Engineer: The target is a CdiI immunity protein domain-containing protein from Phyllobacterium.

Target sequence: MKIPPEFPELCVWFDPQILAVSPEVEDEFDFALKHVTPQQQQVIKHFILDVLENVHDSKELNRIWQGANSNTRFDSDDGIRMYLEEIVRRID

Starting minibinder sequence: SRKYPRYTLKVENVTDPLAQLAAVYLEILAKELNDWANFLERAEEDDEKEIKDLEKSYKEKEKDIEEEVEEYREKGVKVFVEVDGGTVTVTVTQ

Predicted starting complex, target first:
């Protein structure tokens, strides 16, 4: 599955170090999403929905999350899927 | 190559909270800029419209990192920028 440039542009802002250095950040999803435009958010939402619906292979899911270029890591595929679901939930 | 240089962040002896904040934010901007450069290199062979859109994004991110460097310099953070061939090294120190 091809990863659009908008995906890592958002997901790079998912970084545990931000919460450590910026205590005023209350919600990591809202913080990250303000770094992309509403138009970019729609591209990201469409991509994530496509991943959640069609990507069932663990190797492919982990490749996609590696393409997010995020310092946030997960111990399981369920962790990745829950995170992707939360991103979608936050995008109108 | 000089066409789409890659940005590398170095962090040296940083314990001050403002410098730590600068290092984190500059690293994120460098990663974004390098992602756009990677997409540009893959796209050059295929589509002139895609290349034009990606170049716009790369230039906007390059401006963003330059502005962020200057903002932290104004706040007293030591930020050094070195250009070596196809690599731009941004060093945050105290």
């Amino acid at each position: 599955m091809k990863i659009p440039p908008e995906f890592p542009e958002l997901c790079v802002w998912f970084d545990p170090q931000i919460l450590a250095v910026s205590p005023e950040v209350e919600d990591e999803f809202d913080f990250a999403l303000k770094h992309v435009t509403p138009q970019q958010q729609q591209v990201i939402k469409h991509f994530i929905l496509d991943v959640l619906e069609n990507v069932h292979d663990s190797k492919e899911l982990n490749r996609i999350w590696q393409g997010a270029n995020s310092n946030t890591r997960f111990d399981s595929d369920d962790g990745i899927r829950m995170y992707l679901e939360e991103i979608v939930r936050r995008i109108d | 190559s000089r066409k789409y240089p890659r940005y590398t962040l170095k962090v040296e002896n940083v314990t001050d909270p403002l410098a730590q904040l600068a290092a984190v934010y500059l690293e994120i901007l460098a990663k974004e800029l390098n992602d756009w450069a990677n997409f540009l290199e893959r796209a050059e062979e295929d589509d002139e419209k895609e290349i034009k859109d990606l170049e716009k994004s790369y230039k906007e991110k390059e401006k963003d990192i330059e502005e962020e460097v200057e903002e932290y310099r104004e706040k007293g953070v030591k930020v050094f920028v070195e250009v070596d061939g196809g690599t731009v090294t941004v060093t945050v120190t105290q």

Analyst: Every structure and outcome here is a computed prediction, not a measurement.

Engineer: Is the binder predicted to be worse after K31T than the starting design is?

Analyst: Yes, it is predicted to bind worse. Binder Lys31, on the first helix, rests against target Val12 and Asn69, and hydrogen-bonds to Asn71 and the Asn69 backbone. The variant cannot be placed reliably, but threonine is probably too short to reach those partners. The starting sequence remains the working design.

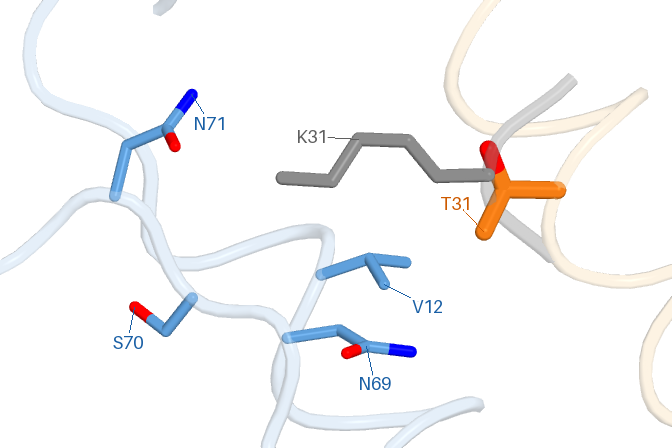
K31T, with the old side chain in gray, the new one in orange, and target Val12, Asn69, Ser70 and Asn71 in blue. Each close-up shows one of several predicted models, with close polar atoms joined by dashes; the text counts only contacts that most of the models share.

Engineer: Would I28Y hurt how this binder sticks to the target?

Analyst: Yes, it's predicted to hurt, so Ile28 stays. This first-helix residue sits against a hydrophobic patch of target Val12, Trp13 and Ile18. With tyrosine the binding geometry is uncertain, perhaps because the large ring does not fit there.

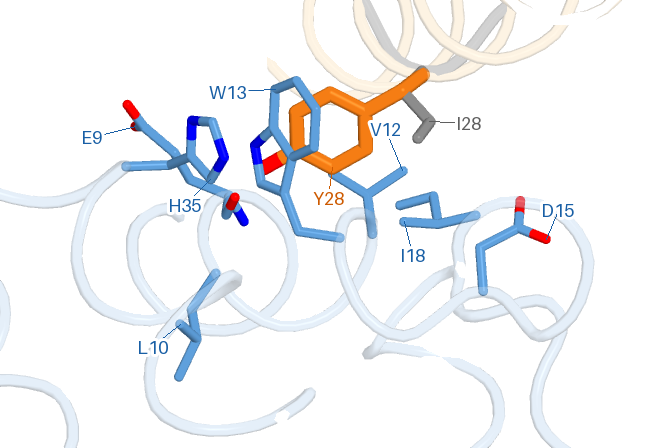
I28Y laid onto the earlier design's pose, with target residues including Val12, Trp13, Asp15 and Ile18.

Engineer: Would you expect D35Q to destabilise the complex?

Analyst: No, the complex is predicted to be stabilised, and this becomes the working design. On the binder's first helix, Asp35 touches target Pro8 and Asn69 and hydrogen-bonds to the latter. Glutamine touches both without that bond. Meanwhile, the backbone of binder Lys31 gains a hydrogen bond to target Asn69, and binder Trp36 stops packing against target Glu9. A neutral side chain may be easier than a charged one to shield from water here.

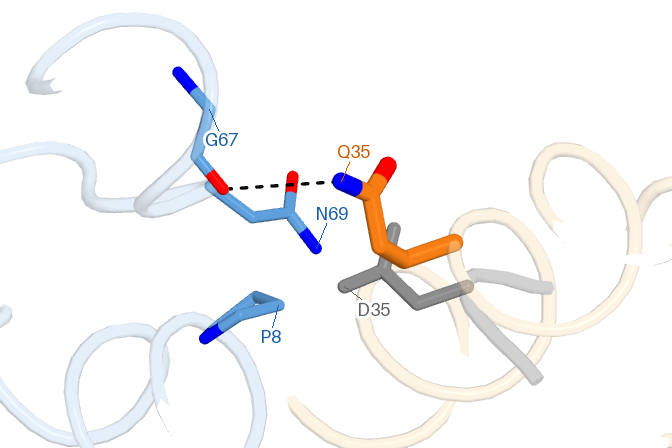
D35Q beside target Pro8, Gly67 and Asn69.

Engineer: Would the variant with R42E and F80T hurt the binder's grip?

Analyst: No, the predicted grip improves greatly, and both mutations are carried forward. Binder position 42 is on the first helix and position 80 on the second strand, and neither has a lasting contact with the target before or after. Binder Glu32 loses its packing against target Val12. The contacts don't explain the gain, and neither mutation can be credited alone.

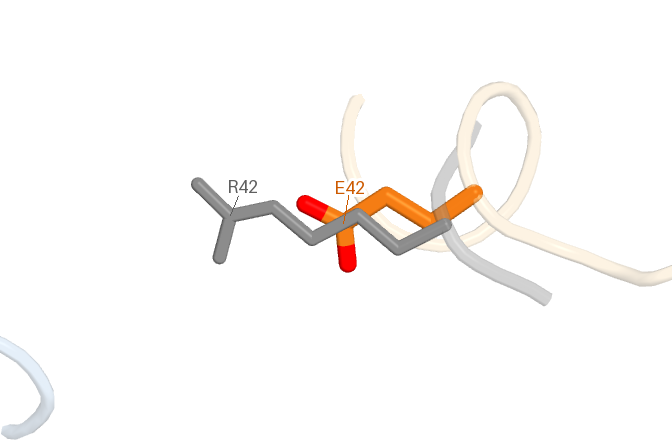
R42E, with no target residue close enough to be drawn.

Engineer: Would V24K likely compromise the binder's hold?

Analyst: Yes, the modelled hold is far weaker, so Val24 stays. From the first helix, it nestles against target Gln17, Ile18 and Val21. Lysine adds a salt bridge to target Asp15 and a hydrogen bond to Gln17, but gives up Val21, while binder Tyr25 loses a hydrogen bond to target Ser22. The new polar contacts apparently cannot make up for a snug hydrophobic fit.

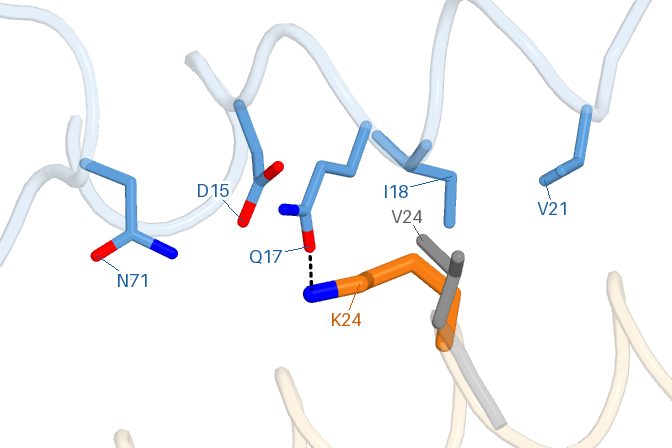
V24K among target Asp15, Gln17, Ile18, Val21 and Asn71.

Engineer: How would you characterise the impact of V24L with D46E on the bound state?

Analyst: It is predicted to be strongly destabilised, and neither mutation is kept. Binder Asp46 lies in a loop with no persistent target contact, whereas Val24 is in the interface. No dependable arrangement emerges for this design. Leucine may be too large for valine's place, though the paired change leaves that unproven.

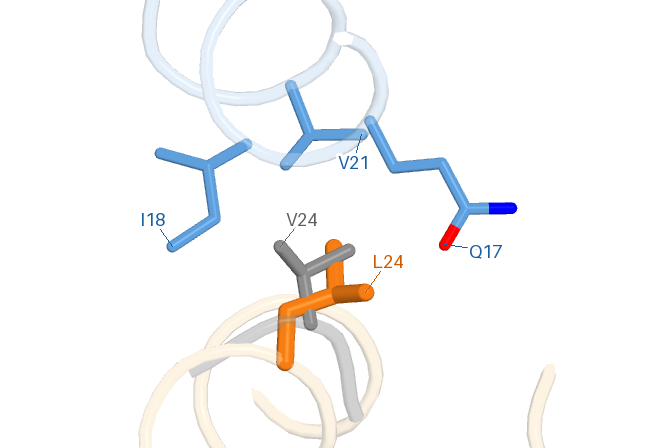
V24L with target Gln17, Ile18 and Val21.

Engineer: Is the binder worse after I28F than the working design is?

Analyst: Yes, it is predicted to bind far worse, so the mutation is dropped. Binder Ile28 now contacts target Asp15 as well as Val12, Trp13 and Ile18, while the phenylalanine variant has no trustworthy placement. Since tyrosine also fares poorly, the likely trouble is the ring's bulk rather than tyrosine's hydroxyl.

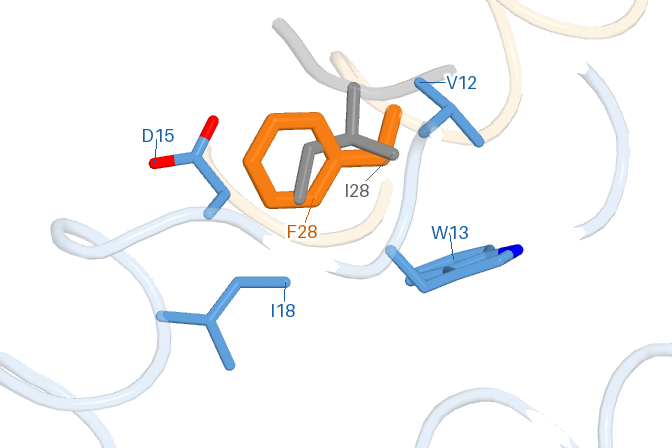
I28F with target Val12, Trp13, Asp15 and Ile18.

Engineer: Would F39I hurt how the binder sticks?

Analyst: Yes, it's predicted to hurt, and Phe39 is retained. Further along the binder's first helix, its ring lies against target Pro5 and Pro8. Isoleucine only grazes Pro5, although binder Glu32 regains contact with target Val12. Aromatic faces stack well on proline rings, and a shorter, branched side chain probably cannot cover the same surface.

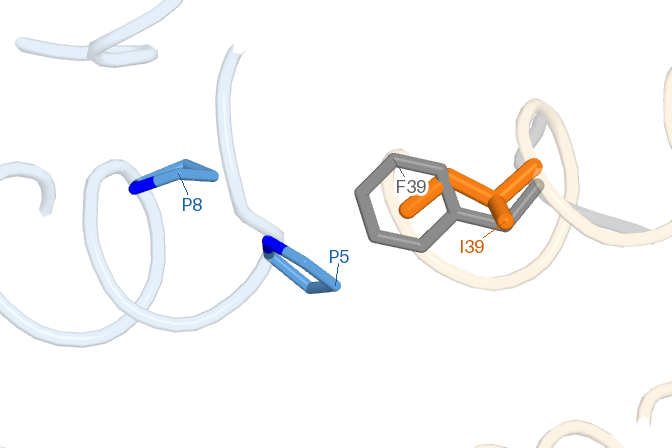
F39I beside target Pro5 and Pro8.

Engineer: Would you expect F39N to destabilise the complex?

Analyst: Yes, the complex is expected to be much less stable, so the working design stands. Asparagine loses the packing on target Pro5 and Pro8 and makes no consistent contact in its place. Being small and polar, it seems to offer the prolines even less than isoleucine does.

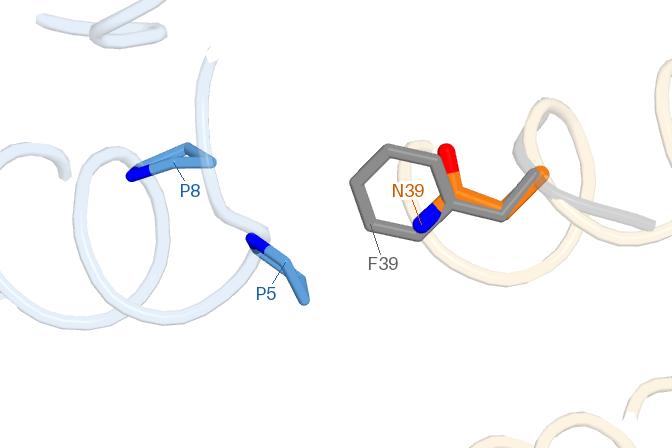
F39N beside target Pro5 and Pro8.

Engineer: Would the K31F variant hurt the binder's grip?

Analyst: Yes, it sharply weakens predicted binding, and Lys31 stays. How this design sits on the target is unclear, but phenylalanine's side chain cannot replace lysine's hydrogen bonds to target Asn71 and the Asn69 backbone. Taken with threonine, this suggests that the target loop calls for both reach and a polar tip.

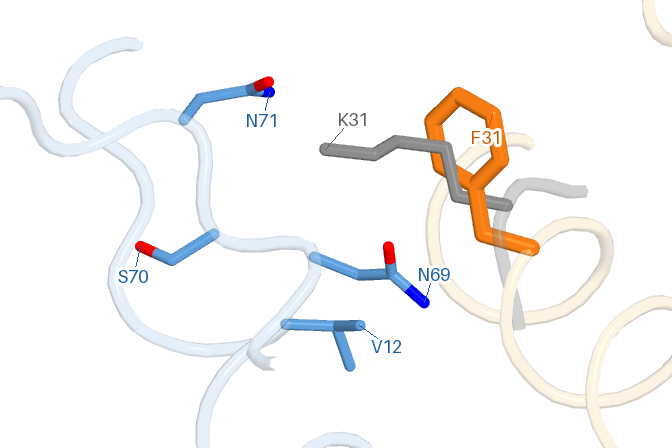
K31F with target Val12, Asn69, Ser70 and Asn71.

Engineer: Would Q35S likely compromise the hold?

Analyst: Unlikely; the hold is predicted to tighten, and Ser35 joins the working design. Binder Gln35 by now only brushes target Pro8, Gly67 and Asn69, and serine just skims Pro8 and Asn69. The new contacts are elsewhere: binder Tyr25 meets target Ile18, binder Trp36 meets target Glu9, and binder Phe39 meets target Pro4. A small neutral residue may let the helix settle more closely.

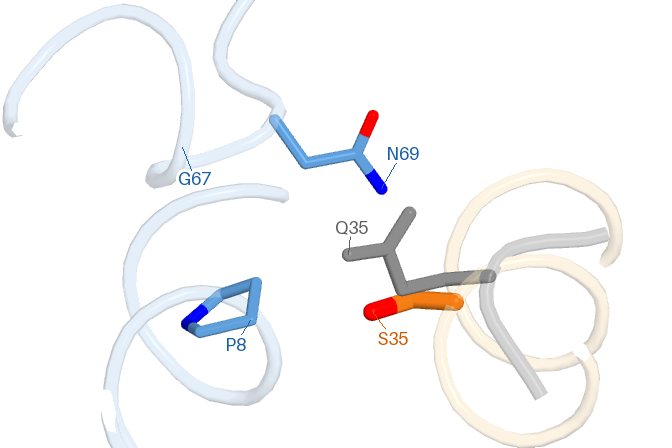
Q35S near target Pro8, Gly67 and Asn69.

Engineer: With Ser35 in place, how would you characterise the impact of I28F on the bound state?

Analyst: The modelled bound state is again greatly destabilised, so isoleucine remains. It still fits against target Val12, Trp13, Asp15 and Ile18, and the variant again lacks a convincing position. Shrinking binder residue 35 apparently makes no room for a ring here.

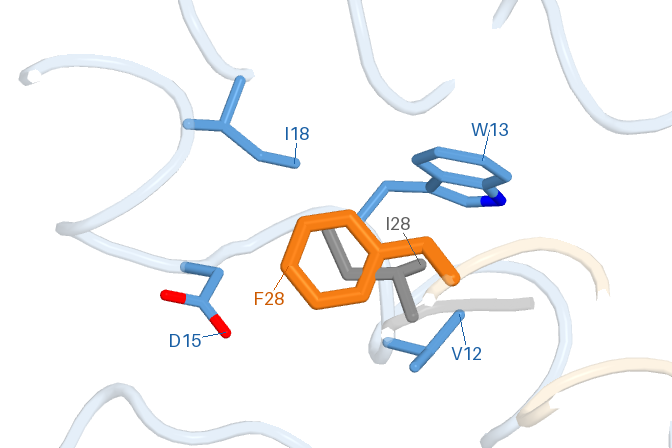
I28F among target Val12, Trp13, Asp15 and Ile18.

Engineer: Is the binder worse after W36V than the working design is?

Analyst: No, it is predicted to bind better, and Val36 is carried forward. On the first helix, Trp36 lies against target Pro5 and Glu9 and hydrogen-bonds to Glu9. Valine keeps no regular target contact, and binder Tyr25 loses touch with target Ile18. However, the binder's second helix gains salt bridges, from Glu50 to target Lys2 and from Lys61 to target Glu9. Removing the bulky ring may allow those charges to pair.

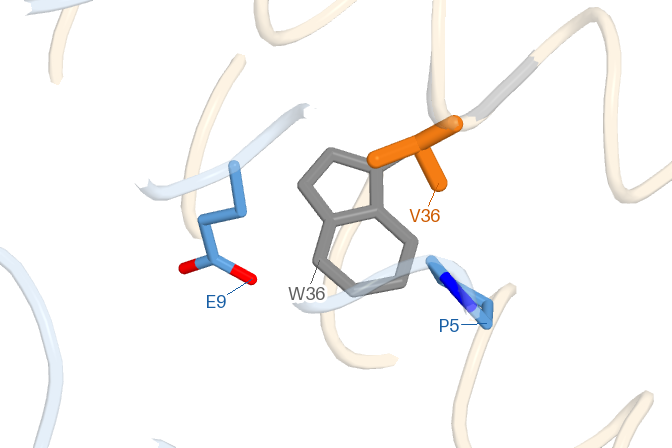
W36V with target Pro5 and Glu9.

Engineer: Would F39Y hurt how the binder sticks?

Analyst: No, the prediction shows no real effect, and the working design keeps Phe39. Either ring covers target Ile3, Pro4, Pro5 and Pro8. Tyrosine adds hydrogen bonds to the backbone of Ile3 and Pro4, but these may only repay the cost of taking its hydroxyl out of water.

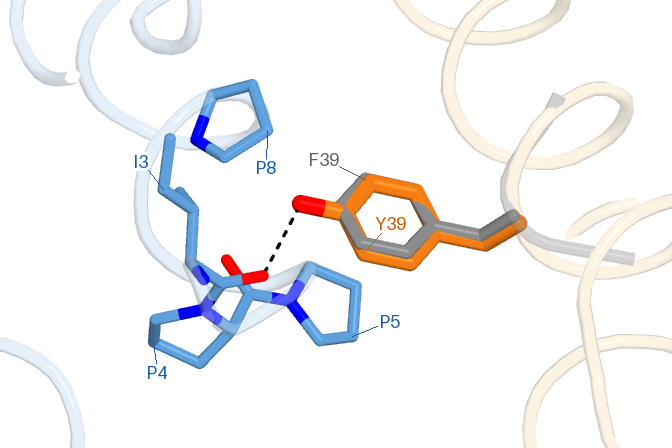
F39Y with target Ile3, Pro4, Pro5 and Pro8.

Engineer: Would you expect E27R to destabilise the complex?

Analyst: No, computed stability stays about the same, and the mutation is not adopted. At this first-helix position, glutamate and arginine alike make only glancing contact with target Gln17. The side chain probably faces mostly water, where reversing its charge matters little.

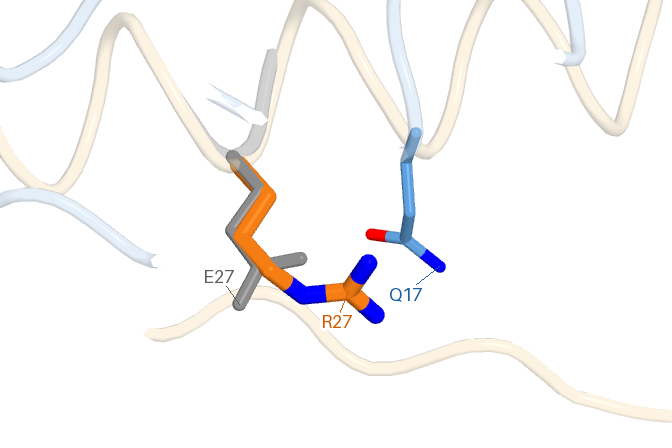
E27R near target Gln17.

Engineer: Would the variant with L21Y and F39I hurt the binder's grip?

Analyst: Yes, predicted binding is far weaker, and neither mutation is kept. Binder Leu21, early in the first helix, touches target Val21, and tyrosine reaches Ser22 as well. Binder Ile39, though, loses the ring's contacts with target Ile3, Pro4, Pro5 and Pro8. Binder Tyr25 also loses its hydrogen bond to target Ser22 and its packing on Phe31, and binder Lys31 no longer packs against target Asn69. F39I is unfavorable alone in an earlier design and probably contributes, but the effect of L21Y is not isolated.

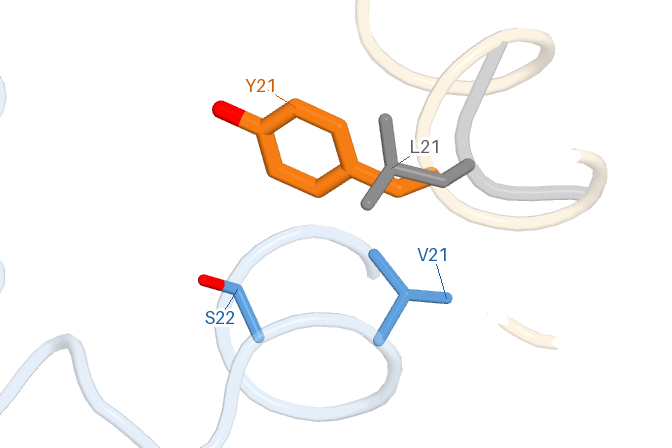
L21Y beside target Val21 and Ser22.

Engineer: Which design ranks best overall?

Analyst: The one that differs from the start by D35S, W36V, R42E and F80T. It is predicted to bind far better than the starting design, and its interface is modelled with confidence.

Its sequence is: SRKYPRYTLKVENVTDPLAQLAAVYLEILAKELNSVANFLEEAEEDDEKEIKDLEKSYKEKEKDIEEEVEEYREKGVKVTVEVDGGTVTVTVTQ

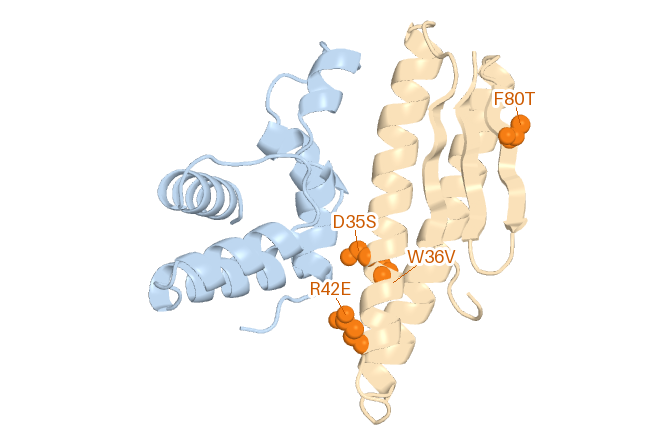
The whole final complex, with the target in pale blue, the binder in pale orange and the side chains that differ from the start as orange spheres.

Engineer: What does this target want from a binder?

Analyst: The predictions favor a helix with compact, branched hydrophobic residues at binder positions 24 and 28: valine against target Gln17, Ile18 and Val21, and isoleucine against target Val12, Trp13, Asp15 and Ile18. They favor lysine at 31, reaching target Asn69 and Asn71, and phenylalanine or tyrosine at 39, covering the target's prolines. Binder Leu21, Tyr25, Leu29, Glu32 and Leu54 add packing, though none is varied alone.

Smaller, uncharged residues are preferred at binder positions 35 and 36, with serine and valine faring best, alongside salt bridges from binder Glu50 and Lys61 to target Lys2 and Glu9. Binder Glu42 and Thr80 are favored as a pair, for reasons the contacts don't reveal. The predictions argue against aromatic rings at 28, lysine and possibly leucine at 24, short or nonpolar replacements at 31, and losing the ring at 39. They give no advantage to extra polar contacts that come at the cost of close hydrophobic packing at 24.